User: The target is ribosome-binding factor A from an unclassified Parcubacteria group bacterium, and the starting design is a 70-residue minibinder.

Target: MSERMLHVNERIQQVLAEVLSKEAEIPAEYFISVTKVNCAPNLRNAFVSVSIFPFAKAKEGLEYLNKHKRFIQGLFGEHINLKFTPVIEYRLDESEQTADEIYQIIDHL

Starting design: SERKRRRLAQLKKNLGYFQRYERKLEIVYRQHPRLAPQTRKLLRTLRAIIRFLEGDIAEAERELEEDARQ

Co-folded model of the target and the binder:
């Protein structure tokens, strides 16, 4: 990955994290953190890995992000200063994709 | 500055939630060795989030202190 694309990914991560934290009006029952960004070299698309807590609600939280995708995309576009505004595609961080058994144990603690 | 104080309070509430969740994950790590690799990955992610929250709280506190001086 080029130094330019590393800088672009860091910019997307910073801007999107701030938007999600301060402006997107995420319901208080979810905490959402951006853990990784992989933007295409043409700057048209970016895959964004998110961690969503509590783990039991991670899939619901991802559904919420996707349902409100265009609103969040608009806020992101207002703050990002790139030649193109990448379309954000959300996915759960890998650690949360394999966590089902663990959170069932936690629910019974 | 009422908005900033509300945000700071929410950040602190979230931090408390994640610290309690971290303690539960530590129990799972010790008591369920078969799941240790997966639990370790989750602990790593959760601890990174706690660190970011602590940074966000520190910045929010600085912003409120700066507002109070003006």
């Amino acid at each position: 990955m080029s130094e330019r694309m590393l800088h672009v990914n860091e910019r997307i991560q910073q801007v999107l994290a701030e938007v999600l934290s301060k402006e997107a009006e995420i319901p208080a029952e979810y905490f959402i953190s951006v853990t990784k960004v992989n933007c295409a070299p043409n700057l048209r698309n970016a895959f964004v890995s998110v961690s969503i807590f509590p783990f039991a609600k991670a899939k619901e939280g991802l559904e919420y992000l996707n349902k409100h995708k265009r609103f969040i995309q608009g806020l992101f576009g207002e703050h990002i200063n790139l030649k193109f505004t990448p379309v954000i595609e959300y996915r759960l961080d890998e650690s949360e994709q394999t966590a089902d058994e663990i959170y069932q144990i936690i629910d019974h603690l | 500055s009422e908005r900033k104080r509300r945000r700071l309070a929410q950040l602190k509430k979230n931090l408390g939630y994640f610290q309690r969740y971290e303690r539960k994950l530590e129990i799972v790590y010790r008591q369920h060795p078969r799941l240790a690799p997966q639990t370790r990955k989750l602990l790593r992610t959760l601890r990174a989030i706690i660190r970011f929250l602590e940074g966000d709280i520190a910045e929010a506190e600085r912003e409120l202190e700066e507002d109070a001086r003006q």

How does the design sit?

Advisor: Its two helices cover a largely hydrophobic surface. Binder Phe18, Leu46, Ile49 and Leu53 gather around the target's strand residues Phe31 and Phe53, while binder Tyr21, Lys24, Leu25, Leu35 and Leu42 meet the target helix carrying Ile102 and Ile106. All structures and effects on binding here are computed, not measured.

User: What does the swap Gln10→Met do in the binder's first helix?

Advisor: Gln10 has no steady target contact. The candidate scores level with the start, which remains the running best. Methionine finds no lasting partner either.

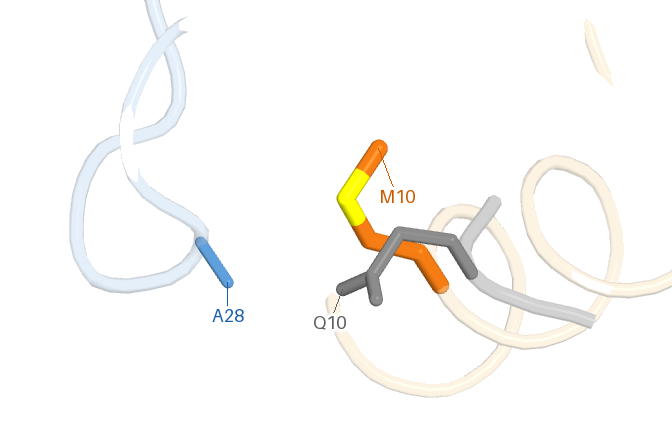
Gln10→Met is shown near target Ala28, with the old side chain gray, the new one orange and the target blue. Dashes in these pictures mark polar contacts in a single prediction; the text goes by what most predictions agree on, which may be fewer bonds.

User: And Leu25→Ser, further along that helix?

Advisor: Leu25 rests against target Ile106. Predicted binding is about the same, so leucine stays. Serine only grazes Ile106, but the pose shifts, and new polar contacts with target Glu25 and Ile26 may compensate.

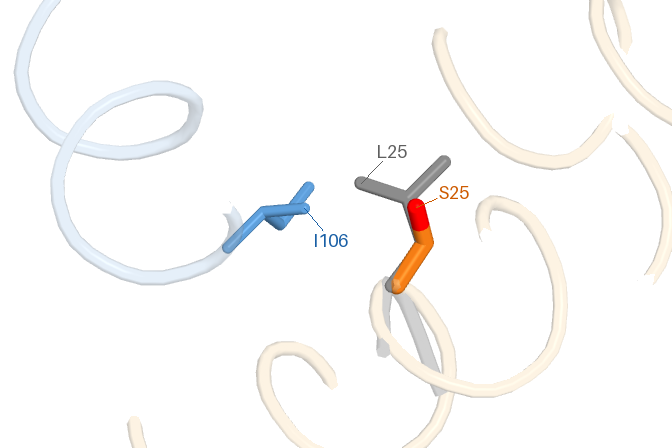
Leu25→Ser is shown by target Ile106, with the old binder laid onto the new pose.

User: What about Lys41→Ser in the second helix?

Advisor: Lys41 lies against target Ser95. The swap is expected to make little difference and is not kept. Serine hardly reaches Ser95, suggesting that this contact matters little.

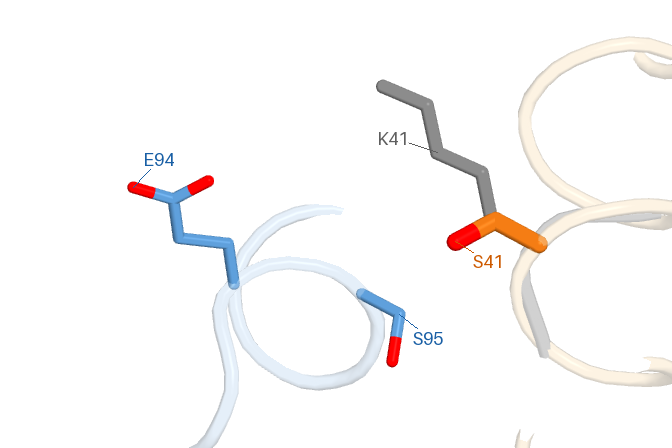
Lys41→Ser is shown with target Glu94 and Ser95.

User: How does Leu35→Asn fare?

Advisor: Leu35, early in the second helix, touches target Glu101 and Ile102. The candidate scores above the start and becomes the running best. Asparagine keeps the Ile102 contact and hydrogen-bonds to Glu101, so an amide probably suits this partly charged spot. The pose also shifts, letting binder Gln10 bond to the backbone of target Ile26.

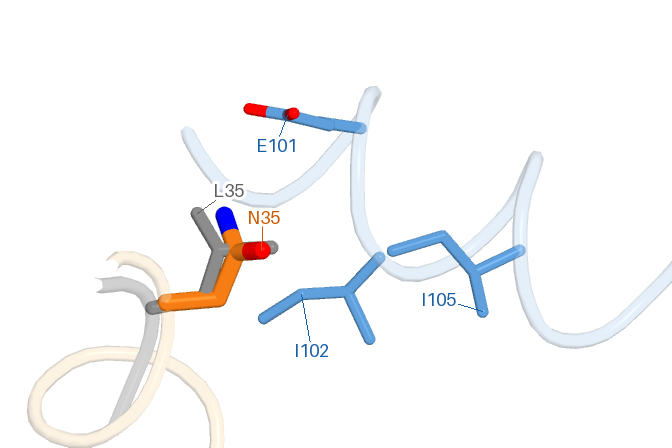
Leu35→Asn is shown with target Glu101, Ile102 and Ile105, the old binder overlaid on the new pose.

User: And Gln38→Glu, a turn along?

Advisor: Gln38 just brushes target Ile102. Predicted binding is essentially unchanged, and the swap is set aside. Glutamate only skims target Ala99 and Ile102.

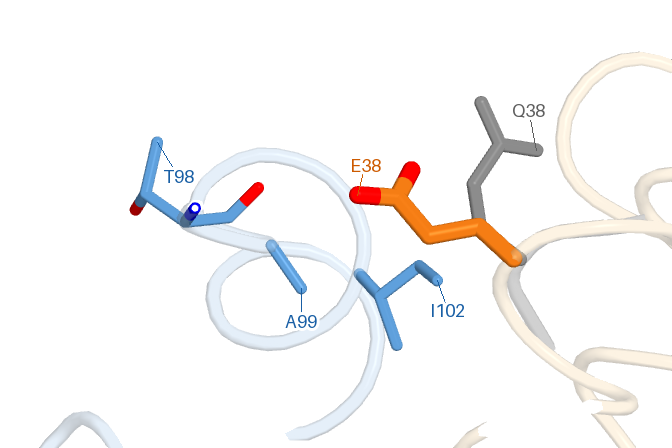
Gln38→Glu is shown with target Thr98, Ala99 and Ile102.

User: What about Leu42→Thr together with Asp56→His?

Advisor: In the running best's second helix, Leu42 touches target Ile102 and Asp56 hydrogen-bonds to target Ser21. The pair is expected to hurt and is dropped. Thr42 meets target Phe53 and bonds to Thr98, but His56 has no steady partner, and binder Leu53 leaves target Phe31. Those losses may outweigh the gains, though neither swap can be singled out.

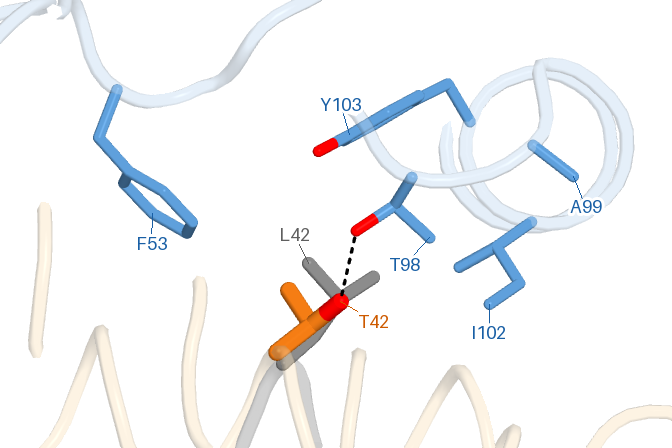
Leu42→Thr is shown with target Phe53, Thr98 and Ile102.

User: And Leu42→Glu alone?

Advisor: Leu42 again starts against target Ile102. This swap is predicted to stabilize the complex and joins the running best. Glu42 touches target Phe55 and hydrogen-bonds to Tyr103, while binder Tyr17 gains a bond to target Lys57. Glutamate's reach probably lets it pack while offering the target's tyrosine an acceptor.

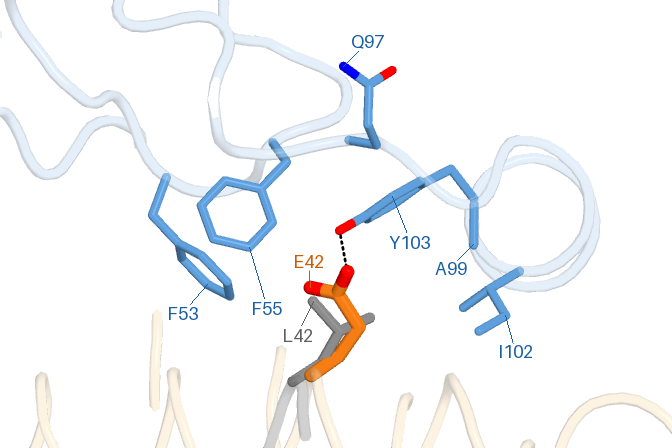
Leu42→Glu is shown with target Phe55, Ile102 and Tyr103.

User: What does Lys24→Arg do in the first helix?

Advisor: Lys24 leans on target Ile106 and Leu109. Predicted binding is weaker, so lysine stays. Arginine touches the same residues, and the contacts do not explain the drop.

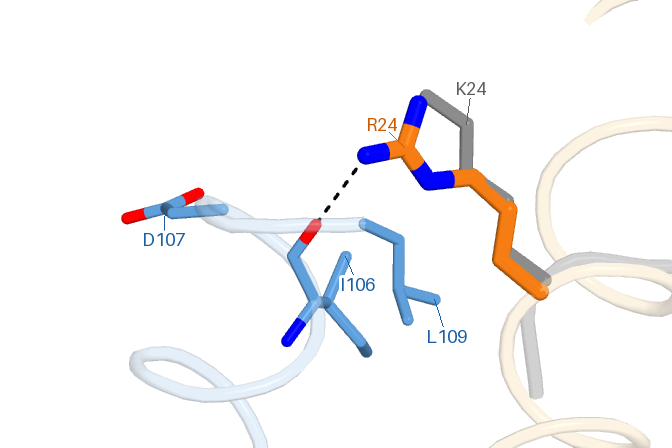
Lys24→Arg is shown with target Ile106, Asp107 and Leu109.

User: How about Asn14→Arg with Gln38→Glu?

Advisor: Asn14, in the first helix, hydrogen-bonds to the target's loop backbone at Ala28 and Tyr30, and Gln38 now touches target Ala99 and Ile102. The candidate is expected to be a stronger binder, and both swaps carry forward. Arg14 bonds to the target backbone at Ile26, Pro27 and Tyr30, while Glu38 keeps the Ile102 contact. Arginine's long reach and multiple donors plausibly suit the loop's carbonyls. Glu38 alone makes no clear difference in the earlier design, but Arg14 is not tested alone.

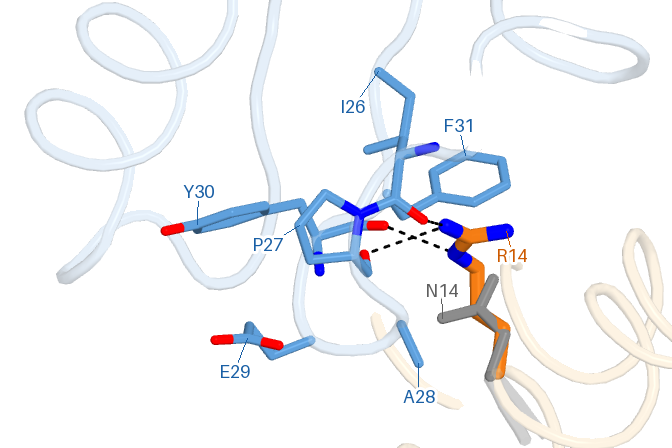
Asn14→Arg is shown beside target residues Ile26 through Phe31.

User: And Glu38→Asp?

Advisor: Glu38 sits against target Ile102. The candidate scores about even with the running best, so glutamate remains. Aspartate touches target Ala99 instead, apparently a fair trade.

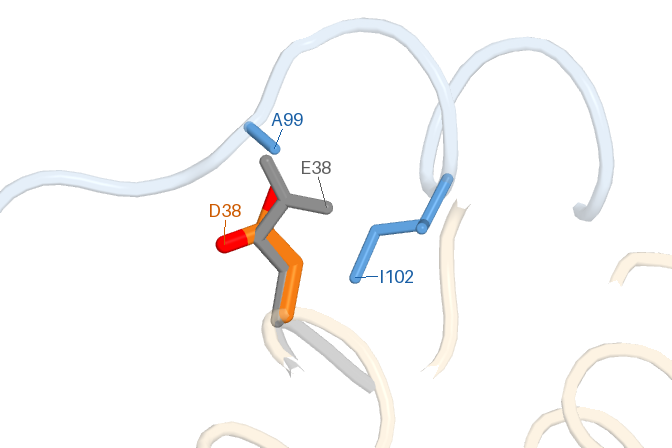
Glu38→Asp is shown with target Ala99 and Ile102.

User: What about Arg14→Gln with Phe18→Met?

Advisor: Arg14 bonds along the target loop, and Phe18, a turn away, nestles among target Tyr30, Phe31, Phe53 and Pro54. The pair is predicted to destabilize the complex and is discarded. Gln14 keeps the backbone bond to Tyr30 but not those to Ile26 and Pro27, and Met18 loses Phe31 and Pro54. Either the reduced bonding or the missing ring could be responsible.

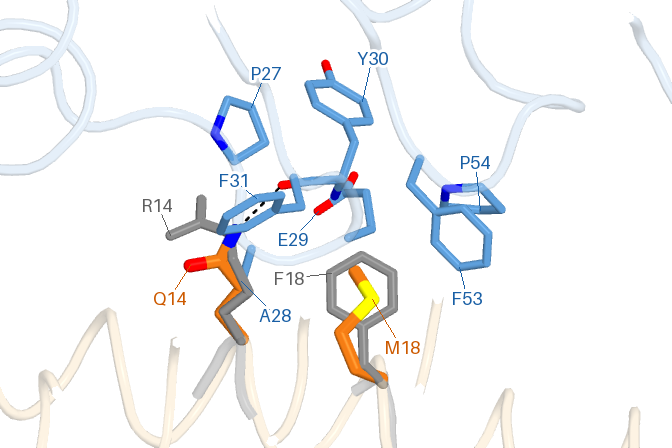
Arg14→Gln and Phe18→Met are shown with target Pro27 through Phe31, Phe53 and Pro54.

User: How does Lys24→Arg fare in the current running best?

Advisor: Lys24 still touches target Ile106 and Leu109. This time predicted binding hardly moves, and lysine is retained. Arginine keeps both contacts, so its earlier penalty may depend on the surrounding design.

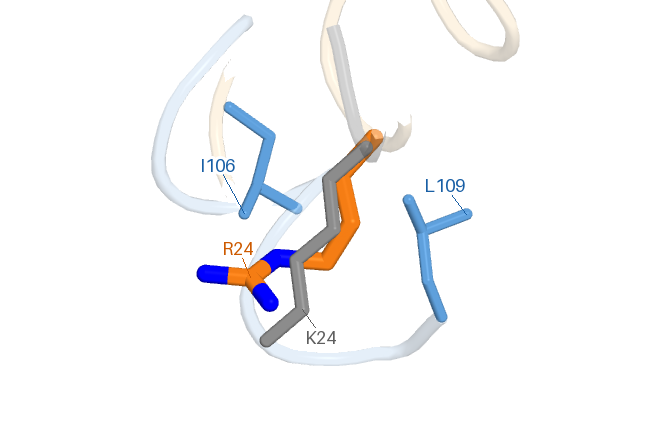
Lys24→Arg is shown beside target Ile106 and Leu109.

User: And Lys24→Trp?

Advisor: The lysine's partners, target Ile106 and Leu109, are both hydrophobic. The candidate scores far below the running best and is dropped. It cannot be placed reliably on the target, so its contacts are unknown. The bulky ring may not fit where a flexible chain does.

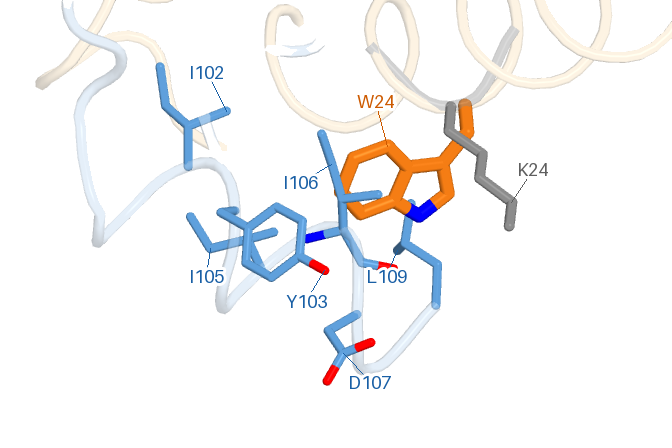
Lys24→Trp is laid onto the earlier design's pose, near target Ile105, Ile106 and Leu109.

User: What does Arg7→Tyr do?

Advisor: Arg7, early in the first helix, lies against target Lys22, another positive residue. The swap is expected to help and enters the running best. Tyrosine contacts target Ser21 and Lys22 and hydrogen-bonds to Ser21. It probably relieves charge repulsion while preserving packing and adding a polar link.

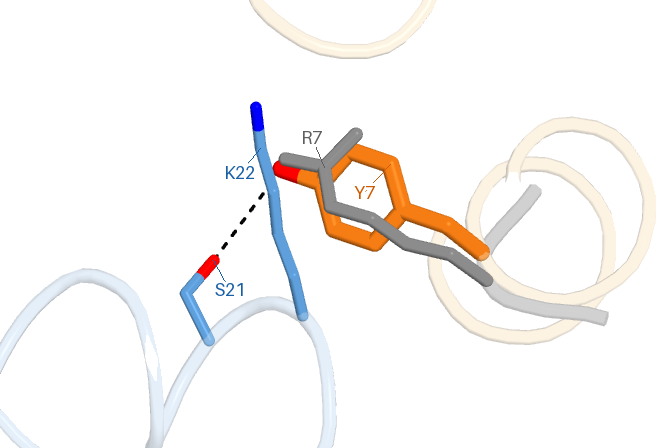
Arg7→Tyr is shown with target Ser21 and Lys22.

User: How about Asn35→Pro?

Advisor: Asn35 hydrogen-bonds to target Glu101 and touches Ile102. The candidate is expected to be a weaker binder, so asparagine stays. Proline makes no steady contact, and binder His32 loses target Ile105. Proline cannot donate the hydrogen bond and may also disturb the neighboring binder loop.

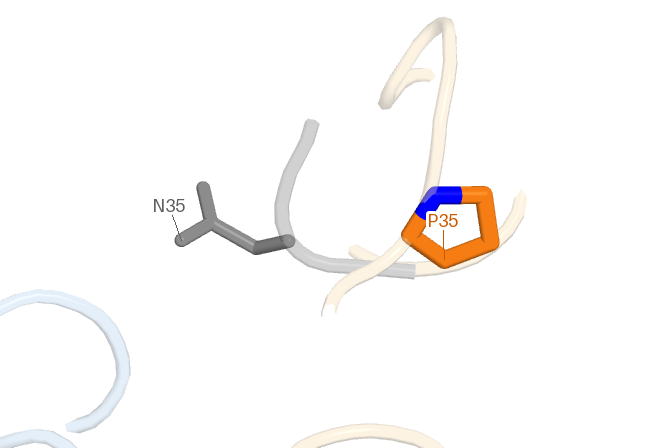
Asn35→Pro is shown with the old binder laid onto the new pose and no target residue near enough to draw.

User: And Tyr21→Arg?

Advisor: Tyr21, in the first helix, presses against target Phe53, Pro54 and Ile106. Predicted binding is far weaker, and tyrosine is kept. Arginine retains Pro54 and reaches target Tyr103 but loses Phe53 and Ile106. A charged group is probably a poor substitute for a ring in this hydrophobic patch.

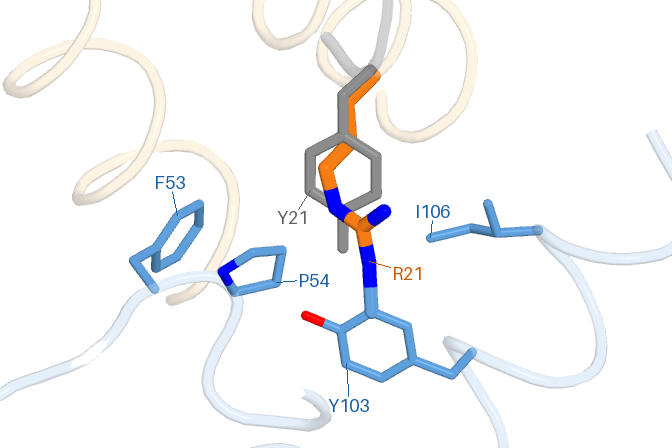
Tyr21→Arg is shown with target Phe53, Pro54, Tyr103 and Ile106.

User: What about Glu38→Asp with binder Tyr7 in place?

Advisor: Glu38 now touches target Ala99 and Ile102. The candidate scores on a par with the running best, which stands. Aspartate keeps both contacts, suggesting that side-chain length matters little here.

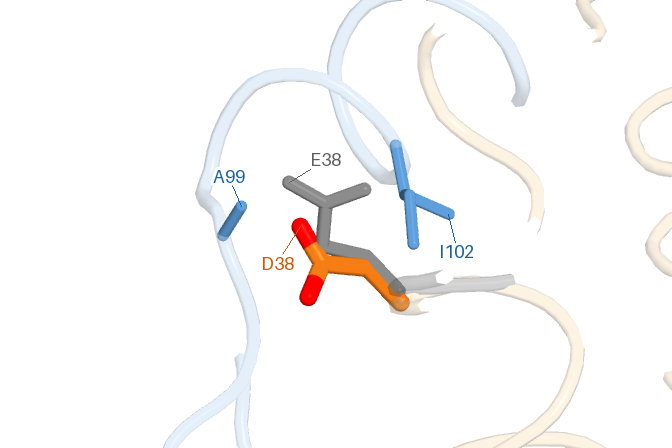
Glu38→Asp is shown beside target Ala99 and Ile102.

User: Which design comes out best overall?

Advisor: It carries Arg7→Tyr, Asn14→Arg, Leu35→Asn, Gln38→Glu and Leu42→Glu. It is expected to be a far stronger binder than the start, and its interface is predicted with confidence.

Final design: SERKRRYLAQLKKRLGYFQRYERKLEIVYRQHPRNAPETRKELRTLRAIIRFLEGDIAEAERELEEDARQ

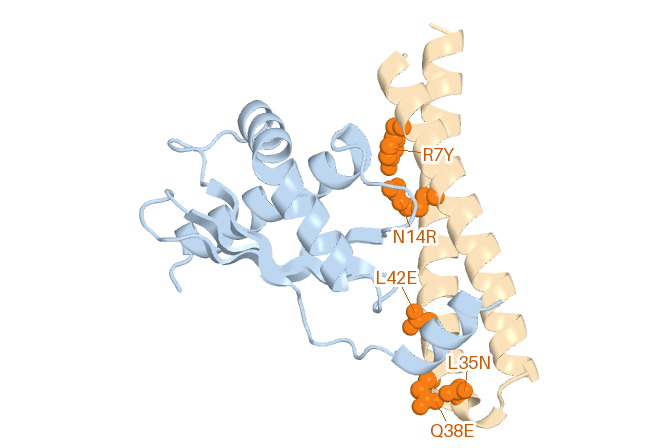
The whole final complex is shown with the target pale blue, the binder pale orange and the side chains that differ from the start as orange spheres.

User: What does this target want from a binder?

Advisor: The predictions favor a hydrophobic center with well-matched polar groups around it. Aromatic rings at binder positions 18 and 21, alongside Leu46, Ile49, Phe52 and Leu53, cover the patch around target Phe31 and Phe53, though of these only Tyr21 is tested alone.

Around that center, they favor tyrosine at 7 for target Ser21 and Lys22, asparagine at 35 as a donor to target Glu101, and glutamate at 42 as an acceptor for target Tyr103. Arginine at 14 probably suits the target's loop backbone. Binder positions 10, 25, 38 and 41 tolerate the swaps tried, and neither replacement at 24 scores above lysine.

They disfavor a positive charge beside target Lys22, proline at binder position 35 and, most strongly, arginine at 21 or bulky tryptophan at 24.